# A minibinder against a Cupriavidus AsnC family regulator

The starting design was a 70-residue minibinder that laid a strand and a helix against its target, an AsnC family transcriptional regulator from Cupriavidus. Every structure, gain, loss and neutral effect described here was computed rather than measured.

Target sequence: MPLPTLQLALRLDRADVFGSLEWVLASARRTGLALRQLQVDSERGHMVNLCCEAPAADLLHLFVRRVGYGVEVEVVDAEFSDDVDMLLVGCVEVEAEAAHA

Starting design: SNGTVTLIEPVDTDSKSPISLIKKFLKIIEPIVKKKGKTLTIIFIFSDDPNAKPLSEDEMEKRVEETLNN

Structure prediction before any mutation:
């Protein structure tokens, strides 16, 4: 079984993009997540996309909850890999990996 | 976004925060983006591939300039 992952889309306040990002990444680290990918945009209203791994899915859910309380951070979208029950385990998982690769 | 730059970095960046790496890269990009008047999407991939090699500052600048010229 692959480790649980989270795809998280955030909007950071332009007034303090680096401070907000630093807070988010520090929160991920303190929660025990491994950062796998980070996408940042130079456009106004900075959009950030994260891909994180965790040894347990509960840590990913806890992380998103903590980020959602952030004053300068807005959660735009969160997709958890542990939603396997919603993805028809087996058939969808195999085909999704092939399409993703 | 006017272009996308993908950077592969070793996953185990020790006790150093990935933030300092991200800040350094964005500091390199900022004057180039300003000069071109364009926008850029940057993707950091933190790879556990033993062949992953970080780019030098000169290579980063070159890659950004090439991306924005398209």
């Amino acid at each position: 079984m692959p480790l649980p992952t989270l795809q998280l889309a955030l909007r950071l306040d332009r007034a303090d993009v680096f401070g907000s990002l630093e807070w988010v990444l520090a929160s991920a680290r303190r929660t025990g997540l491994a950062l796998r990918q980070l996408q940042v945009d130079s456009e106004r209203g900075h959009m950030v996309n994260l891909c994180c791994e965790a040894p347990a899915a509960d840590l990913l859910h806890l992380f998103v909850r903590r980020v959602g309380y952030g004053v300068e951070v807005e959660v735009v979208d969160a997709e958890f890999s542990d939603d396997v029950d919603m993805l028809l385990v087996g058939c969808v998982e195999v085909e999704a990996e092939a399409a993703h690769a | 976004s006017n272009g996308t730059v993908t950077l592969i970095e070793p996953v185990d960046t020790d006790s150093k925060s990935p933030i300092s790496l991200i800040k350094k890269f964005l500091k390199i990009i900022e004057p180039i983006v300003k000069k071109k008047g364009k926008t850029l999407t940057i993707i950091f991939i933190f790879s556990d591939d033993p062949n992953a090699k970080p780019l030098s500052e000169d290579e980063m600048e070159k890659r950004v300039e090439e991306t924005l010229n398209n």

The binder's second strand paired with a target strand, with backbone hydrogen bonds joining L40, I42, F44 and F46 to target S42, V40, L38 and R36, respectively. Alongside it, the binder's first helix covered a largely hydrophobic patch: P18 met target L25, I19 met target L21 and E22, I22 met target L38, and K23 and L26 lay against target F18.

Each variant was made from, and compared with, the template, meaning the best design so far. Residues belong to the binder unless marked as the target's.

## I19->V/F46->I

I19->V/F46->I was predicted to diminish binding. In the template, helix residue I19 touched target L21 and E22, while strand residue F46 spread across target L35, R36 and Q37. Both replacements were smaller and may have covered less surface, but the variant could not be placed reliably.

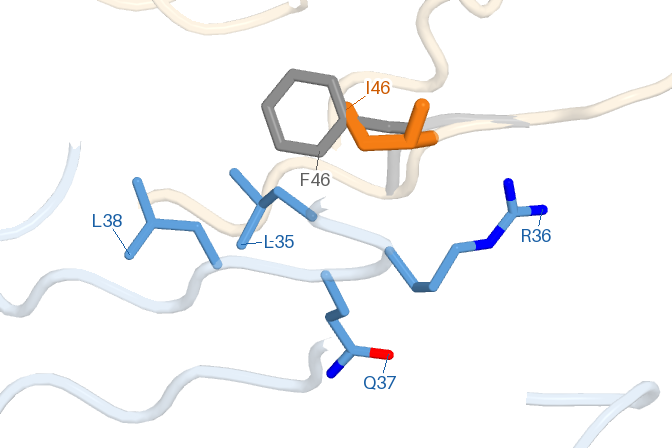
F46->I beside target L35, R36, Q37 and L38, with the old side chain gray, the new one orange and target residues blue. Throughout, dashed lines are the polar contacts of just the one model drawn; a bond that most other predictions lack is treated as absent in the text.

## L40->Y/T41->Y/F46->E

With L40->Y/T41->Y/F46->E, the modelled interaction got far weaker. No dependable pose emerged. The pairing strand had acquired bulky rings where it met target S42 and Q39, and a charge where it covered target L35. Either crowding or the cost of burying a carboxylate could have been responsible.

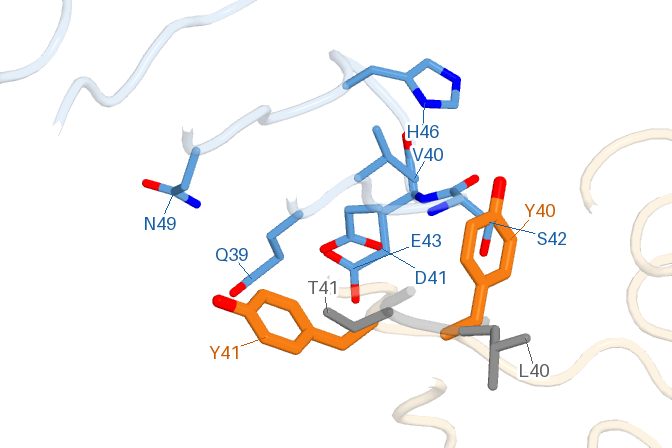
L40->Y and T41->Y, laid onto the template's pose, near target Q39 through E43.

## K16->D/T39->N/I42->N

K16->D/T39->N/I42->N was expected to hurt. D16 lost a marginal contact with target R29. New hydrogen bonds linked loop residue N39 to target S42 and E43, T41 to target D41, and N42 to the backbone of target V40. However, isoleucine's packing against that valine disappeared, suggesting that the polar contacts did not repay the lost hydrophobic one.

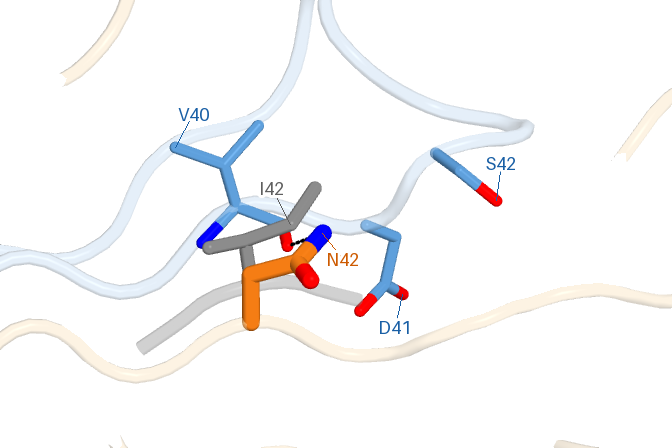
I42->N beside target V40, D41 and S42.

## I42->M/I45->H/F46->I

The strand substitutions I42->M/I45->H/F46->I weakened the modelled interaction. M42 additionally reached target F18 and H45 stayed peripheral, but I46 lacked phenylalanine's contact with target Q37. In the helix, I19 traded target L21 and E22 for target R29 and L35, and I22 left target L38. The strand changes may therefore have unsettled the helix.

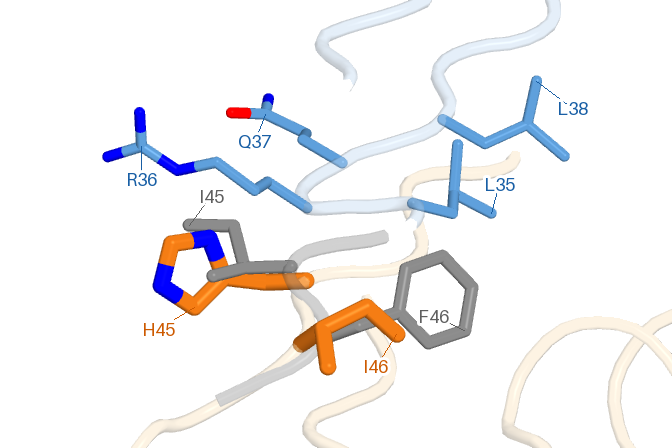
F46->I and I45->H beside target L35 through L38.

## I42->V/D48->L

I42->V/D48->L was predicted to diminish binding sharply. It shortened the side chain resting on target V40 and made a loop residue with no stable target contact hydrophobic. Without a trustworthy pose, the size of the loss remained unexplained.

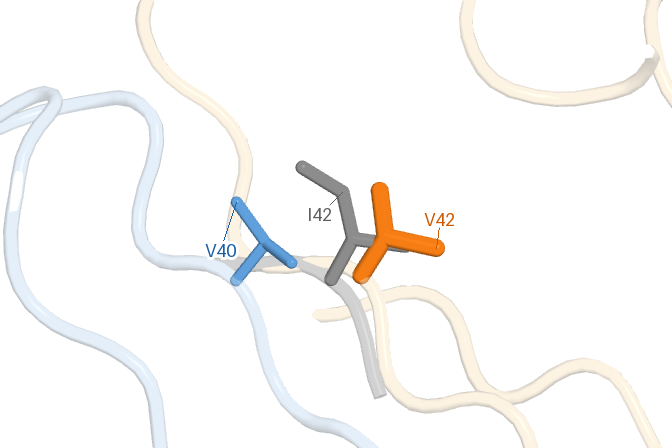
I42->V beside target V40.

## I42->T/I43->M/D48->N

The modelled interaction got weaker with I42->T/I43->M/D48->N. The binder's placement became uncertain. Threonine brought a hydroxyl to the hydrophobic contact with target V40, while flexible methionine replaced a strand-favoring isoleucine over target Q37 and Q39. Either might have been costly, as might removing the loop's charge.

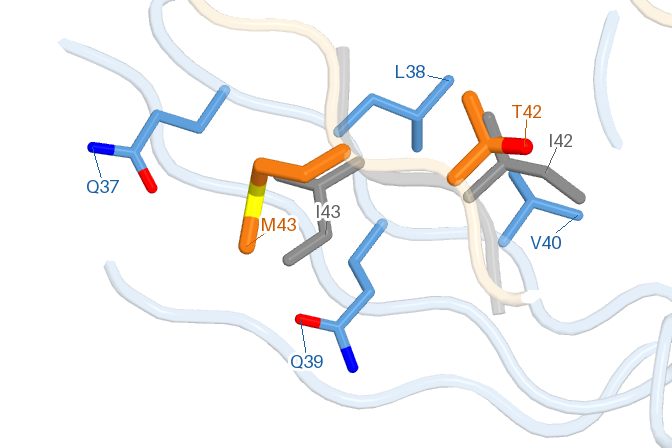
I43->M and I42->T beside target Q37 through V40.

## S15->Q/D48->T

The loop substitutions S15->Q/D48->T were expected to hurt. Q15 only grazed target R29, as serine had, and T48 brushed target R36. Elsewhere, I42 lost its packing against target V40, a possible indirect cause.

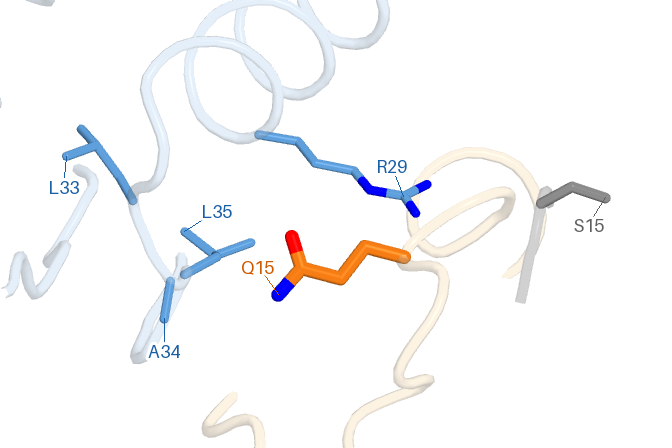
S15->Q near target R29, L33, A34 and L35, with the template laid onto the variant's pose.

## S15->V/T39->S/L40->I

S15->V/T39->S/L40->I was predicted to boost binding. Where serine had scarcely reached the target helix, V15 settled against target L25 and A26. S39 loosened the contact with target E43, and I40 preserved the hydrogen bonding to target S42. Hydrogen bonds also appeared from the T13 backbone to target R29 and from T41 to target D41.

Valine's extension of the hydrophobic interface was a plausible source of the gain, although no substitution was tested alone. This variant became the template.

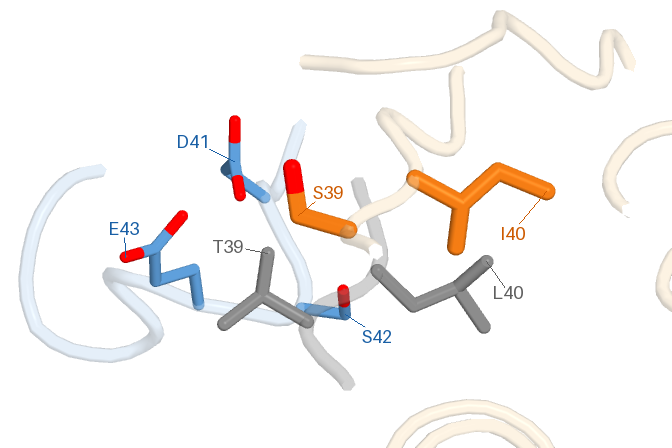
L40->I and T39->S beside target D41, S42 and E43.

## D14->E/I19->L/K23->M

D14->E/I19->L/K23->M made the modelled interaction weaker. In the helix, L19 kept target E22 and L25 but released target F18 and L21, both of which M23 touched. The preceding loop lost its hold: E14 and T13 no longer engaged target R29, and V15 left target L25 and A26. That loss may have outweighed methionine's added packing.

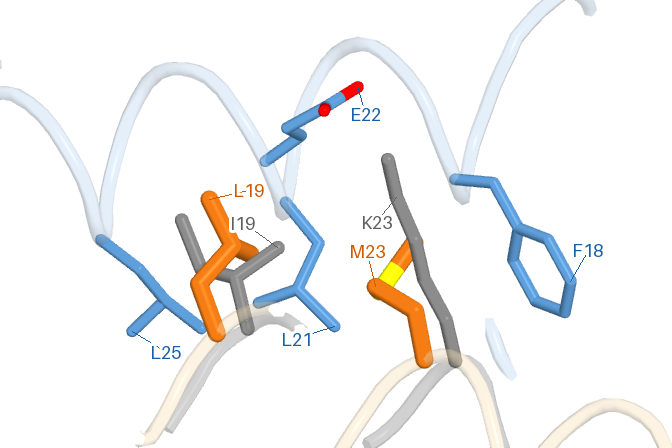
I19->L and K23->M near target F18, L21, E22 and L25, with the template laid onto the variant's pose.

## I40->A/I42->T/F46->I

I40->A/I42->T/F46->I was expected to hurt badly. These positions had paired with target S42, V40 and R36, and the variant found no convincing pose. Backbone bonding remained chemically possible, so the smaller or more polar side chains may have given the strand too little support.

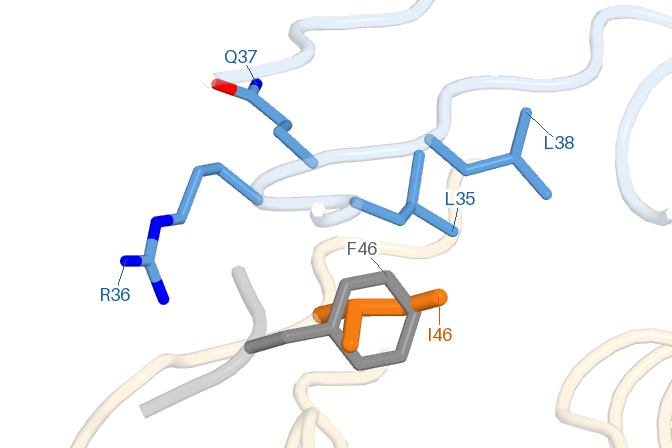
F46->I beside target L35 through L38.

## F44->L/D48->Y

Predicted binding fell steeply with F44->L/D48->Y. The strand lost an aromatic ring opposite target L38, and the loop gained one near target R36. The modelled complex was too uncertain to show which mattered.

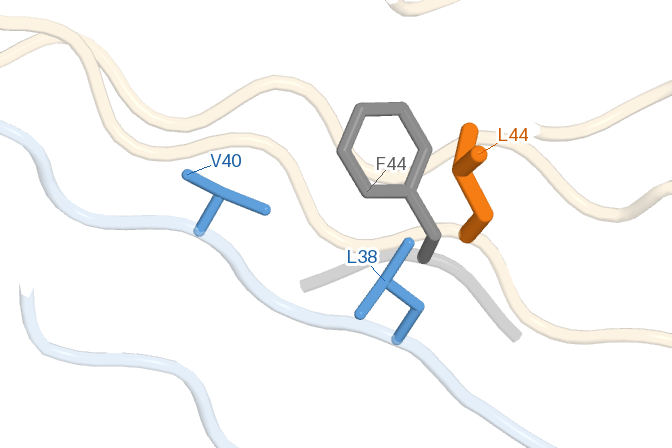
F44->L beside target L38 and V40.

## V33->K/N51->D

With V33->K/N51->D, the modelled interaction got stronger. Helix residue K33 skimmed target S42, as valine had, and also target E43, while loop position 51 still made no lasting contact. Elsewhere, V15 gained packing against target R29, and I22 against target V40. Lysine may have complemented the nearby glutamate, but the substituted residues' own contacts explained little. Both substitutions were carried into the template.

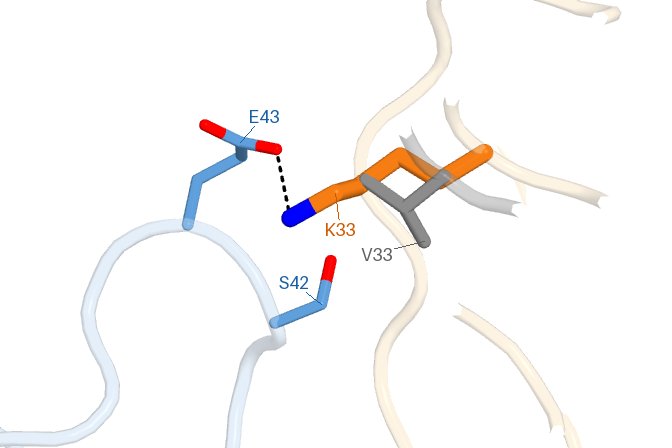
V33->K beside target S42 and E43.

## I19->V/I45->V

I19->V/I45->V left predicted binding about the same. V19 still met target F18, L21 and E22, and V45 still met target Q37. The shorter branched side chains apparently sufficed in both helix and strand, but the template was kept.

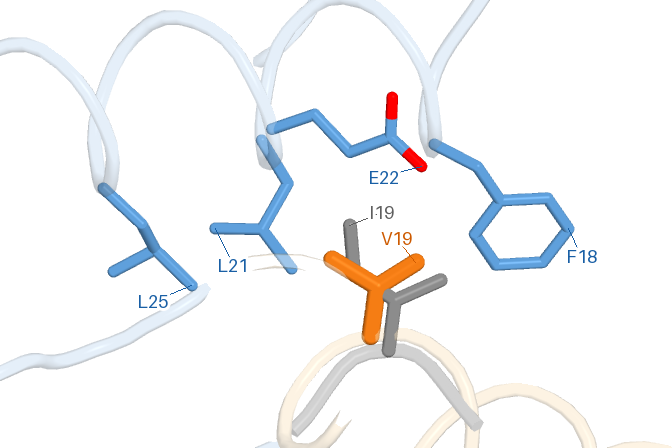
I19->V beside target F18, L21, E22 and L25.

## K38->S/I40->F/F44->M

K38->S/I40->F/F44->M was predicted to diminish binding greatly. S38 removed a positive loop charge near target E43. F40 and M44 retained their backbone bonds, and M44 rested against target L38, but I45 lost target Q37 and F46 lost target L38. The new side chains may have disturbed packing farther along the strand.

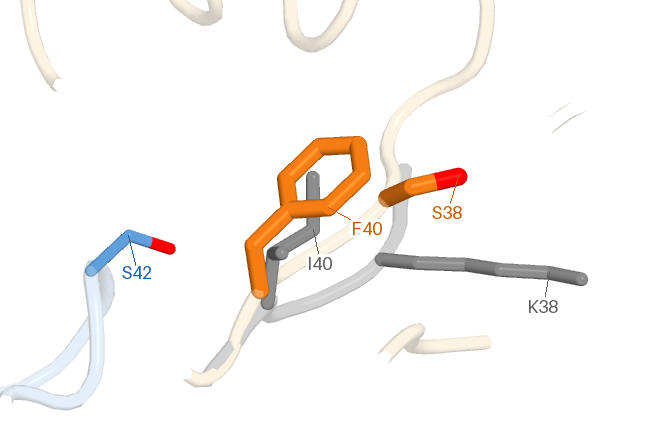
I40->F and K38->S beside target S42.

## I22->F/I40->F/F46->L

The modelled interaction became much weaker with I22->F/I40->F/F46->L. From the helix, F22 gave up target L38 but added target V17, L21 and V48, and F40 leaned on target S42. L46 lost target Q37 and L38, along with some hydrogen bonding to target R36. Broader contact elsewhere apparently did not compensate for a looser strand end or possible crowding.

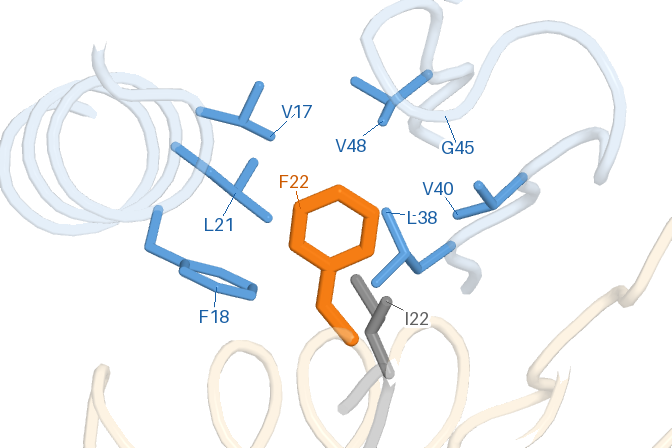
I22->F among target V17, F18, L21, L38, V40 and V48.

## K23->M/I43->H/F44->V

K23->M/I43->H/F44->V was expected to hurt severely. M23 stayed against target F18, H43 added a hydrogen bond to target Q37, and V44 remained paired with target L38. However, T41 lost its packing on target Q39, as did F46 on target L38. The ring at position 44 may have helped seat its neighbors.

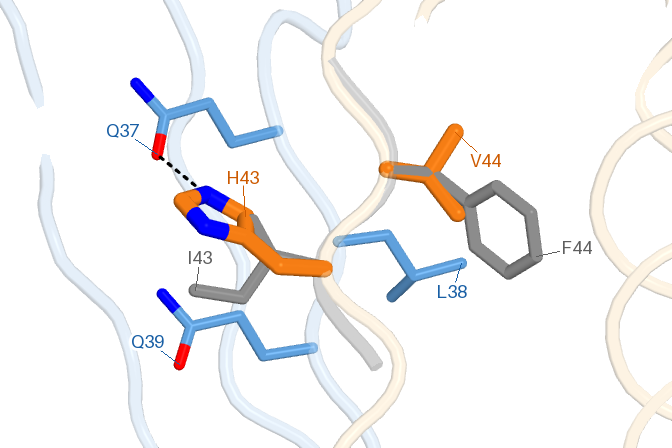
I43->H and F44->V beside target Q37, L38 and Q39.

## I29->R/D48->I

I29->R/D48->I caused a large drop in predicted binding. A long, charged side chain replaced the helix isoleucine touching target S42, and the loop lost its negative charge near target R36. Disrupted packing or lost attraction was conceivable, but there was no reliable pose to check.

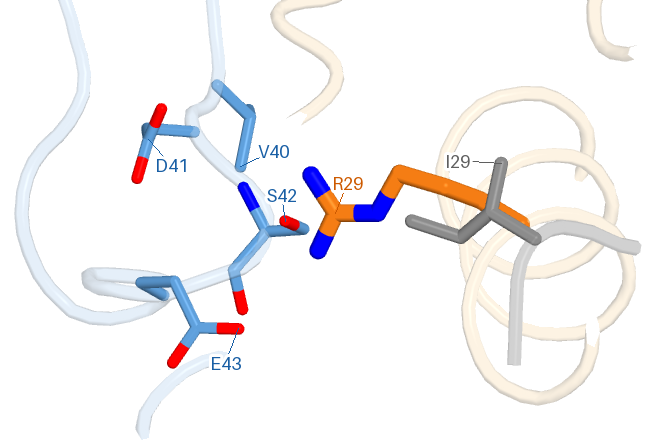
I29->R, laid onto the template's pose, near target V40 through E43.

## I22->L/I43->T

The modelled interaction was essentially unchanged by I22->L/I43->T. L22 held target F18 and V40 but lost target L38, while T43 exchanged packing on target Q39 for a hydrogen bond, chemistry suited to an amide. I19 also picked up target L25. These changes seemed to balance, and the template stayed.

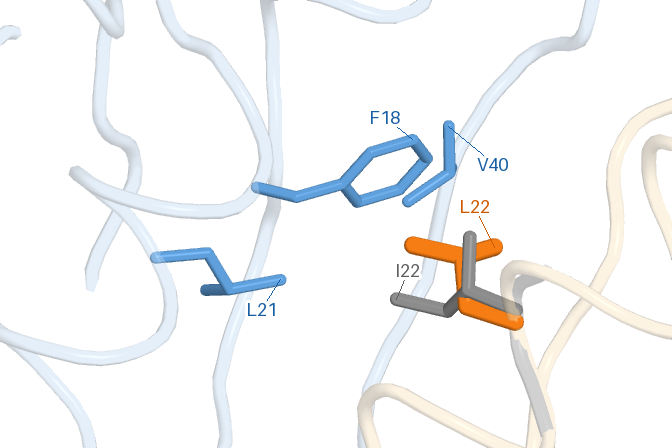
I22->L near target F18, L21 and V40, with the template laid onto the variant's pose.

## K33->L/S39->R/T41->L

K33->L/S39->R/T41->L was predicted to diminish binding drastically. Loop residue R39 formed salt bridges with target D41 and E43, but L41 could not keep threonine's hydrogen bond to target D41, and L33 no longer reached target E43. The binder shifted: K23 gained a salt bridge to target E22, K16 left that residue, and V15 left target L25 and R29. The new charge pairs may have come at the expense of the overall fit.

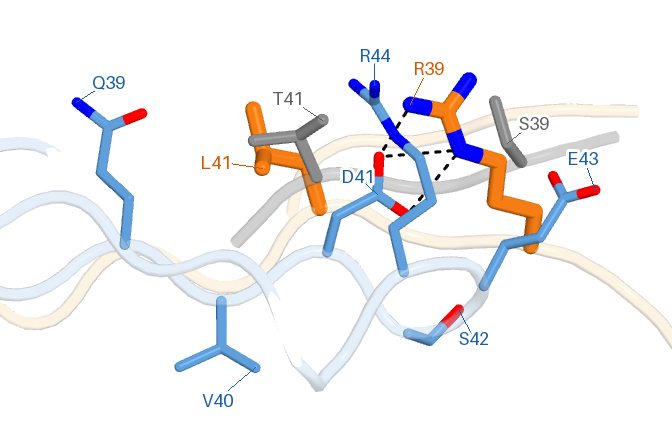
S39->R and T41->L beside target Q39 through R44.

## The final design

The best design carried S15->V/V33->K/T39->S/L40->I/N51->D. Its interface was modelled with confidence, and its predicted binding was far stronger than that of the starting design.

Final sequence: SNGTVTLIEPVDTDVKSPISLIKKFLKIIEPIKKKKGKSITIIFIFSDDPDAKPLSEDEMEKRVEETLNN

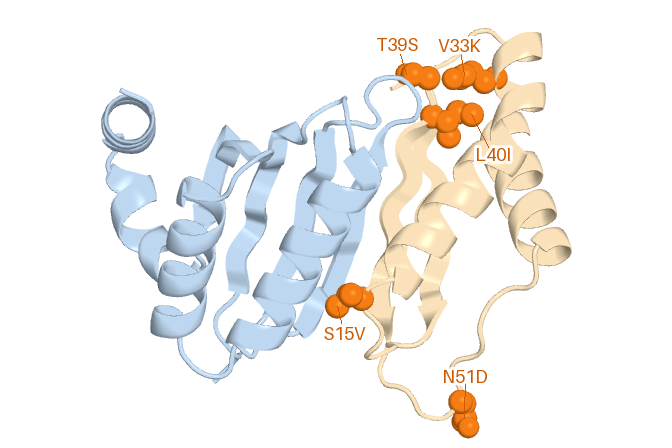
The final complex, with the target pale blue, the binder pale orange and side chains that differ from the start as orange spheres.

## What this target wants from a binder

The predictions favored a strand paired with the target's R36 to S42 edge through binder positions 40, 42, 44 and 46. They preferred isoleucine or leucine at 40, isoleucine at 42, and phenylalanine at 44 and 46. Between these, T41 supplied a hydrogen bond to target D41, while 43 and 45 tolerated threonine and valine, respectively.

They also favored compact hydrophobic side chains beside the strand: valine at 15 against target L25 and A26, isoleucine or valine at 19 against target F18 and L21, and isoleucine or leucine at 22 against target F18 and V40. At the rim, the best design had I29, a lysine at 33 near target E43, and a small serine at 39.

The predictions argued against removing either strand phenylalanine, making 40 aromatic or making 42 polar. Every variant replacing D48 also fared worse, despite that residue's scant contact. Because substitutions always came in groups, these preferences remain inferences. Added hydrogen bonds or salt bridges did not ensure a predicted gain when existing packing was lost.